Editing a minibinder against a tail assembly chaperone

The site on this tail assembly chaperone posed a problem of mixed chemistry. Aliphatic side chains sat among histidines and charged residues along a helix, with backbone groups available in the loops at either end. A binder had to cover the nonpolar surface while compensating any polar groups it took away from water.

Target sequence: MTARAHNPRPGVVLEIIRERETQHAVWGEQNHPAGTGPDVMLLGTLSRFSNLRDVAKVHTDIKAHAGKVTFADILVEEVFEALAEEDPAKLRAELIQVAAVAAQWAEAIDRAEAAR

Starting minibinder, 80 residues: GSHHHNRLLTAEEVKETMGALERVIKSYQRAIAKSLALMEKNKENSEEYEKLKGRVKIGRAMIRISRRLYAQLEEILANL

Backbone model:
């Protein structure tokens, strides 16, 4: 009997766990300041994270209204929502959402590849 | 959430979003005005002058983007 339903690629979440294990093996536990907040400037420019979040959300909303939203639009918005957040508990929740969108997108790529 | 998929905007959401862009544009305008004043004070410091000039250029680009999005919202509102 063959394992014809078998997909040798592990699930995306398992791959993320393994990547975290690799990072820890190379770098150990890392503790850095967040560097986030609504008034923090992207790369020292005039572009504060709260403005970038607001512009990204508007762009995503317009594209969603037109039926044209992309994974890139969603990821960009989620990233700036996290970067504009200064409360640690809210920041943690935003970072989980960023990871979830990235995983969702990787899963979509896997489905597209499997369908070829 | 609702931002993870296609959905139609309501007229109230469009108006609120246009207001948010107006505030973003004013924020960049204030930051650009401040940067231009600092450029004037730093005419003899070419490194700082060029850094400020780059900041102004990026700020102006963000205003152009925000105005383009605003115009798209006006079009959406007109068709609701």
């Amino acid at each position: 009997m063959t394992a014809r339903a078998h997909n040798p690629r592990p699930g995306v979440v398992l791959e993320i766990i393994r990547e975290r294990e690799t990072q820890h093996a190379v770098w150990g536990e890392q503790n850095h300041p967040a560097g986030t907040g609504p008034d923090v400037m992207l790369l020292g420019t005039l572009s504060r994270f709260s403005n970038l979040r607001d512009v990204a959300k508007v762009h995503t909303d317009i594209k969603a209204h037109a039926g044209k939203v992309t994974f890139a639009d969603i990821l960009v918005e989620e990233v700036f929502e996290a970067l504009a957040e200064e409360d640690p508990a809210k920041l943690r929740a935003e970072l989980i959402q960023v990871a979830a969108v990235a995983a969702q997108w990787a899963e979509a790529i896997d489905r597209a590849e499997a369908a070829r | 959430g609702s931002h993870h998929h296609n959905r139609l905007l309501t007229a109230e959401e469009v108006k609120e979003t246009m207001g948010a862009l107006e505030r973003v544009i004013k924020s960049y305008q204030r930051a650009i005005a401040k940067s231009l004043a600092l450029m004037e004070k730093n005419k003899e410091n070419s490194e700082e002058y060029e850094k400020l000039k780059g900041r102004v250029k990026i700020g102006r680009a963000m205003i152009r983007i925000s105005r383009r999005l605003y115009a798209q919202l006006e079009e959406i509102l007109a068709n609701l």

All structures and binding effects here were computed, not measured, and should be read as predictions. Each round edited the parent, meaning the best design up to that point.

Round 1. Carrying H4F+R55T, the binder was predicted to bind about as well as the parent. Position 4, in the binder's N-terminal loop, moved from target I74 to V101 on becoming phenylalanine. In helix 2, R55 had hydrogen-bonded to the backbone of target G44 and rested against L46, whereas the short threonine only grazed L46. Binder I58 also left target T45, while the backbone of binder G1 gained a hydrogen bond to target Q97. Gains and losses may have cancelled, and the parent stayed.

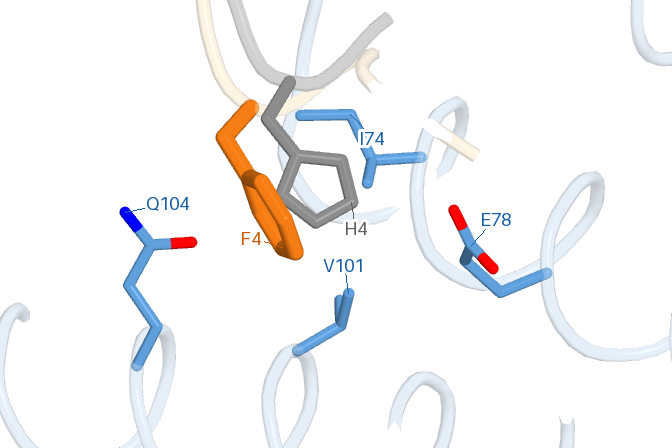
H4F near target I74, E78, V101 and Q104, with the old side chain gray, the new one orange and target residues blue, as in all close-ups. Only one of the repeated predictions is pictured each time, with dashes for its possible hydrogen bonds; a bond that most other predictions lack is treated as absent in the text.

Round 2. Should I76Q be adopted, the prediction ran, the target would be held far more weakly. In helix 2, I76 had lain against target I62 and H65. The glutamine variant could not be placed reliably, so its contacts were unknown. A polar amide was presumably a poor substitute for branched hydrocarbon beside an isoleucine and a histidine ring. The edit was dropped.

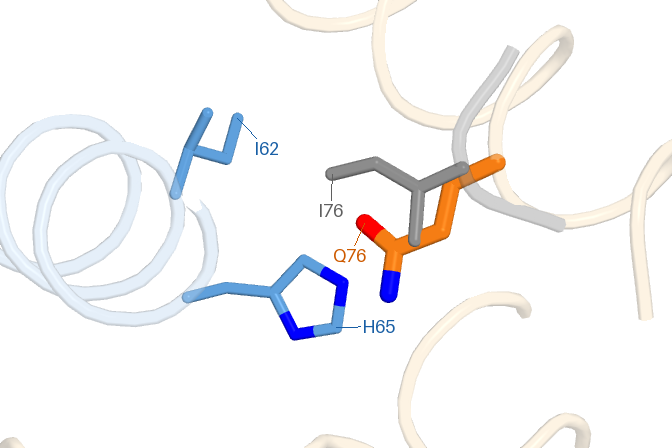
I76Q beside target I62 and H65.

Round 3. Edited to R55Y+I65L, the binder was expected to engage the target much as before. Y55 kept the hydrogen bond to the target's G44 backbone and spread across G44, T45 and L46. Further along helix 2, L65 settled against target V55, which isoleucine had only brushed, and binder Y28 reached target L46. The added contact brought no clear benefit, and neither edit was kept.

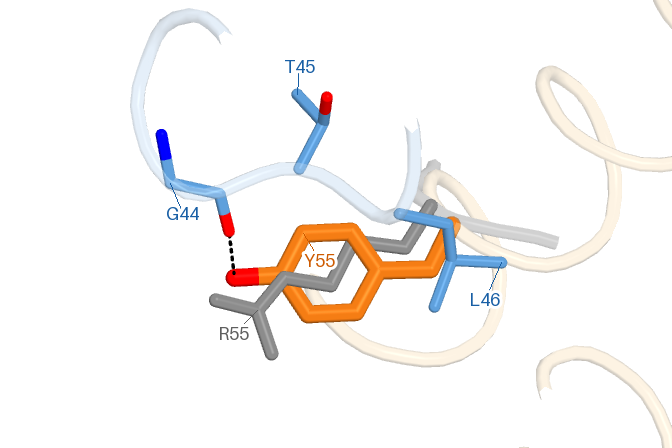
R55Y with target G44, T45 and L46.

Round 4. With L9A+S66H, the design was predicted to be a far weaker binder than the parent. Loop residue L9 had covered target D61 and H65 and hydrogen-bonded to H65 through its backbone, while S66 in helix 2 had scarcely reached target V55. No dependable bound structure emerged. Alanine may have removed needed nonpolar bulk, or histidine may have crowded the target helix, but the pair could not separate these explanations. Both edits were discarded.

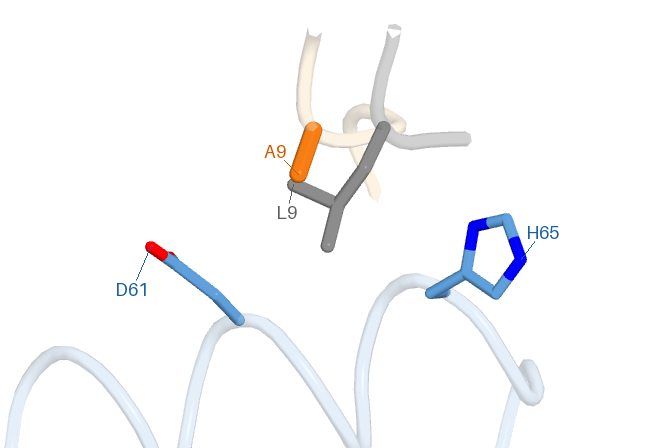
L9A next to target D61 and H65.

Round 5. Were Q72M+I76L adopted, the computed hold on the target would be weaker. Both original helix 2 residues had touched target I62, and I76 had also met H65. The variant's placement was uncertain. Since both replacements were hydrophobic, nonpolar character alone seemed insufficient here, and shape may have mattered too. Neither edit could be blamed individually, and the parent stood.

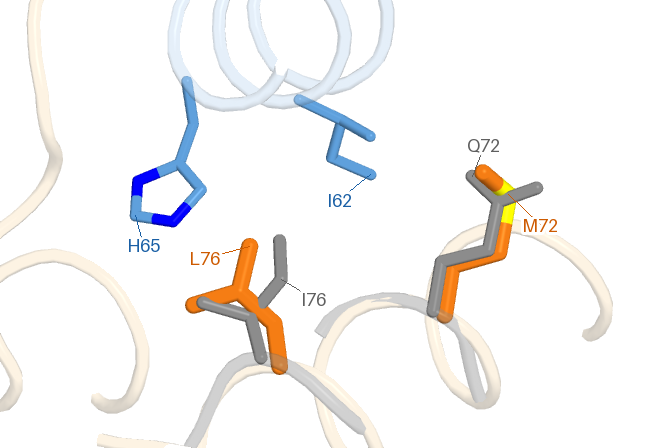
Q72M+I76L around target I62 and H65.

Round 6. Given L8F, the modelled binder took up the target about as readily as before. Phenylalanine leaned on target H65 from the binder loop, as leucine had, and binder N6 added contact with target V69. An aromatic ring apparently offered little that leucine had not supplied, so L8 remained.

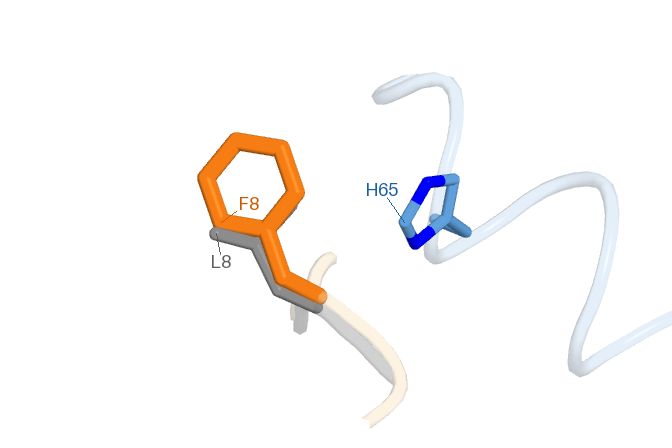
L8F alongside target H65.

Round 7. Carrying N6L+R55K, the binder was predicted to be weaker than the parent. Binder N6 had nestled against target A64 and G67 and hydrogen-bonded to the backbone of K68 and V69, while R55 had bonded to target G44 at the other end of the site. The variant gave no trustworthy pose. A leucine side chain cannot make asparagine's hydrogen bonds, a plausible cause, although lysine might have contributed. The pair was set aside.

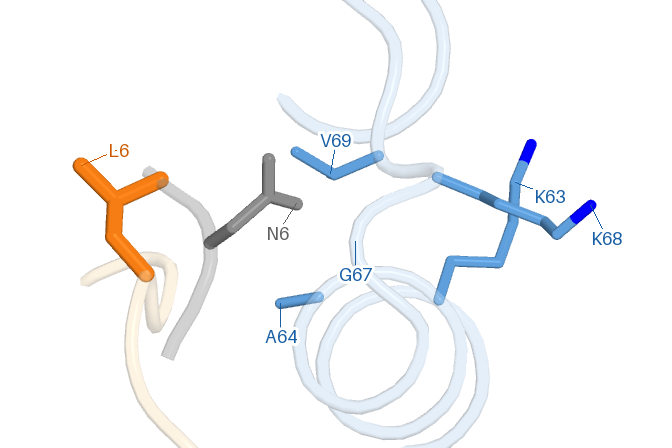
N6L among target K63, A64, G67, K68 and V69.

Round 8. Should I76Y be adopted, the target was expected to be held far more loosely. No reliable model showed what became of the contacts with target I62 and H65. Tyrosine and the earlier glutamine both reach further than isoleucine and end in polar groups, suggesting that this position suited a compact aliphatic side chain. I76 was retained.

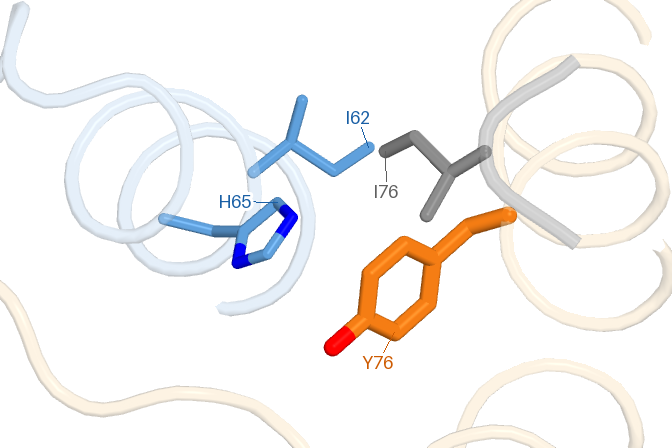
I76Y beside target I62 and H65.

Round 9. Edited to L8K+R55N, the binder was now predicted to bind the target more readily. K8 preserved the contact with target H65 and added a hydrogen bond to its backbone, as lysine's hydrocarbon stem and amino tip allow. N55 gave up arginine's hydrogen bond to target G44 in this model and lay against T45 and L46. Binder N6 gained a bond to the target's G67 backbone, and binder Y28 met L46. Extra bonding around the binder loop may have helped, though neither edit was tested alone. This design became the parent.

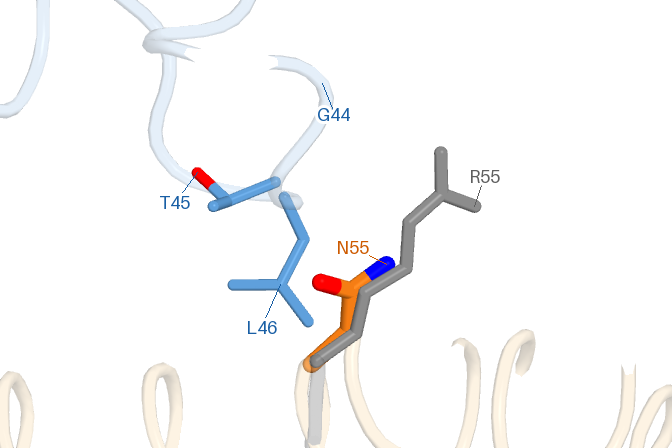
R55N with target G44, T45 and L46.

Round 10. With N6R, the design was computed to be a weaker binder than the new parent. Asparagine had bonded to the backbone of target G67, K68 and V69, but arginine found no lasting partner. Binder H4 also lost target I74, and binder R7 lost its backbone pairing with target A64 and H65. Arginine can donate hydrogen bonds, but was probably too long to make them with the loop seated. The edit was rejected.

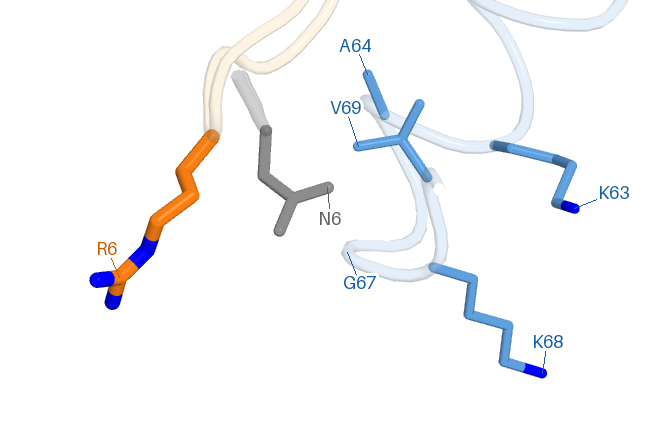
N6R among target K63, A64, G67, K68 and V69.

Round 11. Were N6L adopted alone, the predicted grip on the target would weaken. Leucine exchanged asparagine's hydrogen bonds for a nonpolar contact with target I74, and binder R7 again lost its backbone pairing with A64 and H65. Taken with rounds 7 and 10, this suggested that the short amide held the neighboring backbone in register. N6 stayed.

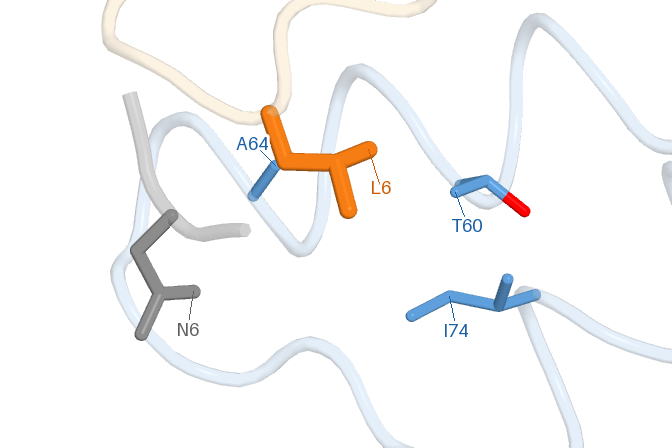
N6L with target T60, A64 and I74, the old binder overlaid on the new pose.

Round 12. Given L9H+V24E, the binder was expected to engage the target far less readily. L9 had sat against target D61 and H65, and V24 in helix 1 against target N51 and D54. The new complex was too uncertain to interpret. Glutamate may have been repelled by D54, and losing leucine may have hurt both here and in round 4, but neither effect was isolated. The parent was unchanged.

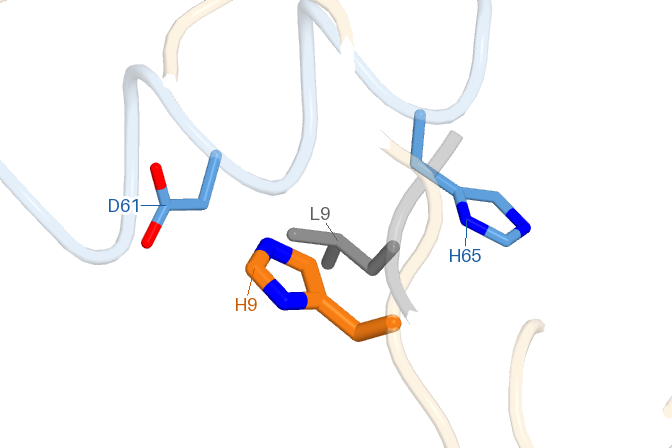
L9H next to target D61 and H65.

Round 13. Carrying K41A, the binder was predicted to be little different from the parent. Neither lysine nor alanine at this helix 1 position made persistent contact with the target, consistent with the neutral result. The edit was not carried forward.

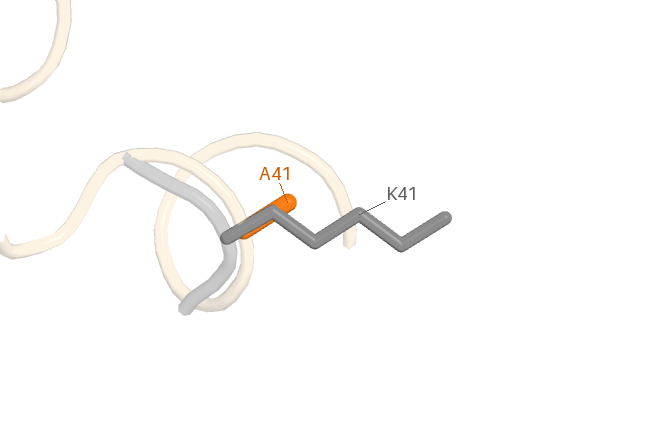
K41A, with no target residue close enough to draw.

Round 14. Should K15E be adopted, the modelled target would be held about equally tightly. This helix 1 position had no stable target partner before or after, which probably explained why even a charge reversal mattered so little. The parent kept K15.

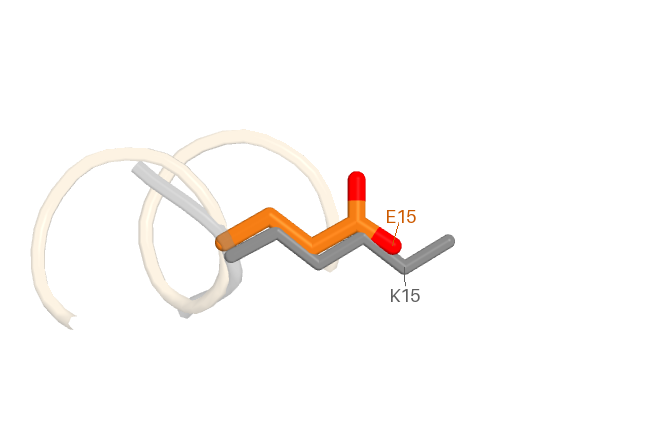
K15E, with no target residue within drawing range.

Round 15. Edited to L69A+Q72H, the binder was predicted to bind far less readily. From helix 2, L69 had spanned target V58, H59 and I62, whereas alanine only skimmed V58 and I62. H72 maintained glutamine's contact with target I62, and binder N55 gained a hydrogen bond to the target's G44 backbone. Uncovering the hydrophobic middle of the site seemed the likelier cause, although a cost from histidine could not be excluded. Both edits were dropped.

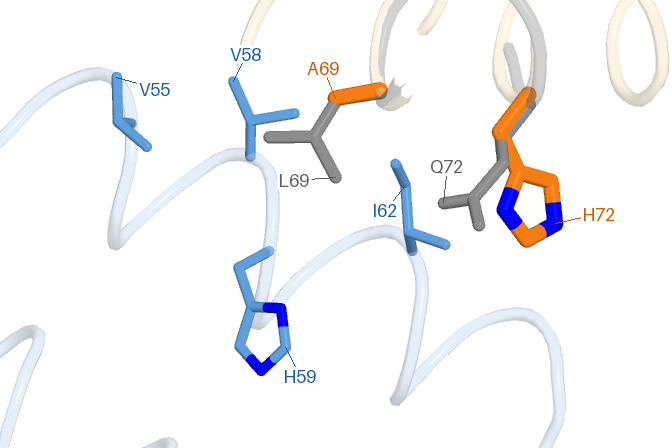
L69A+Q72H facing target V55, V58, H59 and I62.

Round 16. With I58T, the design was predicted to be a stronger binder than the parent. Binder I58 in helix 2 had touched target T45, while the smaller, more polar threonine made no consistent target contact. The contacts did not explain the gain. The edit was carried into the parent.

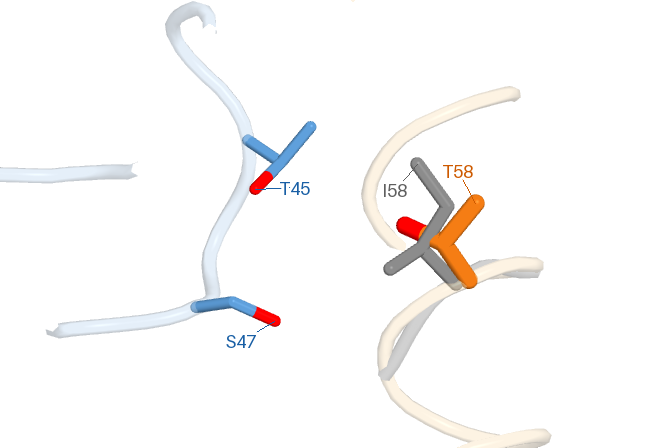
I58T near target T45 and S47.

Round 17. Were T17A+S27D adopted, the computed hold on the target would be far tighter. In helix 1, A17 kept threonine's contact with target V58. D27 preserved serine's hydrogen bond to target N51 and added a salt bridge to R48. Binder V24 and L73 gained contact with target V55 and V58, respectively, while binder Y28 left N51. The charge pair was an attractive explanation, but removing a hydroxyl beside nonpolar V58 could also have helped, and the edits were not tested separately. Both were kept.

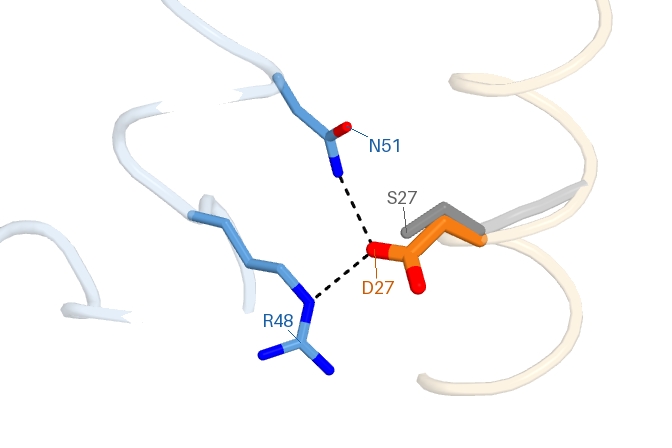
S27D with target R48 and N51.

The best design overall carried L8K+T17A+S27D+R55N+I58T. It was predicted to bind far better than the starting design, with a confidently modelled interface.

Final sequence: GSHHHNRKLTAEEVKEAMGALERVIKDYQRAIAKSLALMEKNKENSEEYEKLKGNVKTGRAMIRISRRLYAQLEEILANL

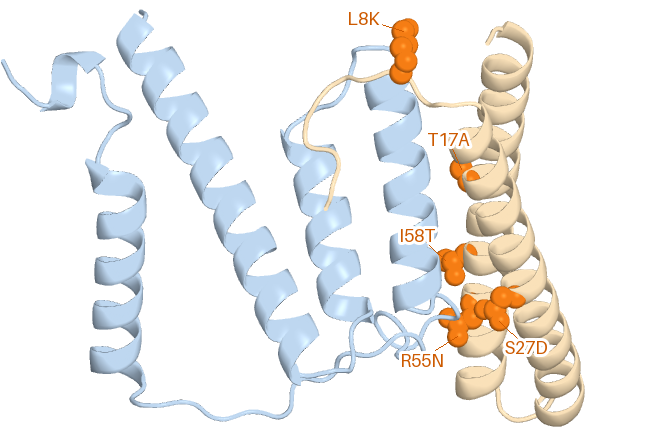
The final complex, with the target pale blue, the binder pale orange and side chains that differ from the start as orange spheres.

The predictions favored a binder that covered the target helix with aliphatic side chains: L69 over target V58, H59 and I62, I76 against I62 and H65, and L9 against D61 and H65. The evidence was most direct for I76, since L9 and L69 were changed only in pairs. Binder A17, L21, V24, M62 and L73 completed the nonpolar face over target V55, V58 and I62.

At the ends of the site, the predictions favored well-placed polar groups. At one end, the short amide of binder N6 bonded to the target loop's backbone, supported by the R7 backbone and by lysine at position 8. At the other, aspartate at binder position 27 met target R48 and N51, Y28 bonded to S47, and N55 reached the G44 backbone in the final model. Threonine was preferred to isoleucine at binder position 58, for no evident reason. The predictions argued against leucine or arginine at position 6 and longer, polar-tipped residues at 76, and less directly against replacing L9, shrinking L69 or placing an acid near target D54. Designs with added aromatic bulk at binder positions 4, 8 or 55 showed no predicted advantage.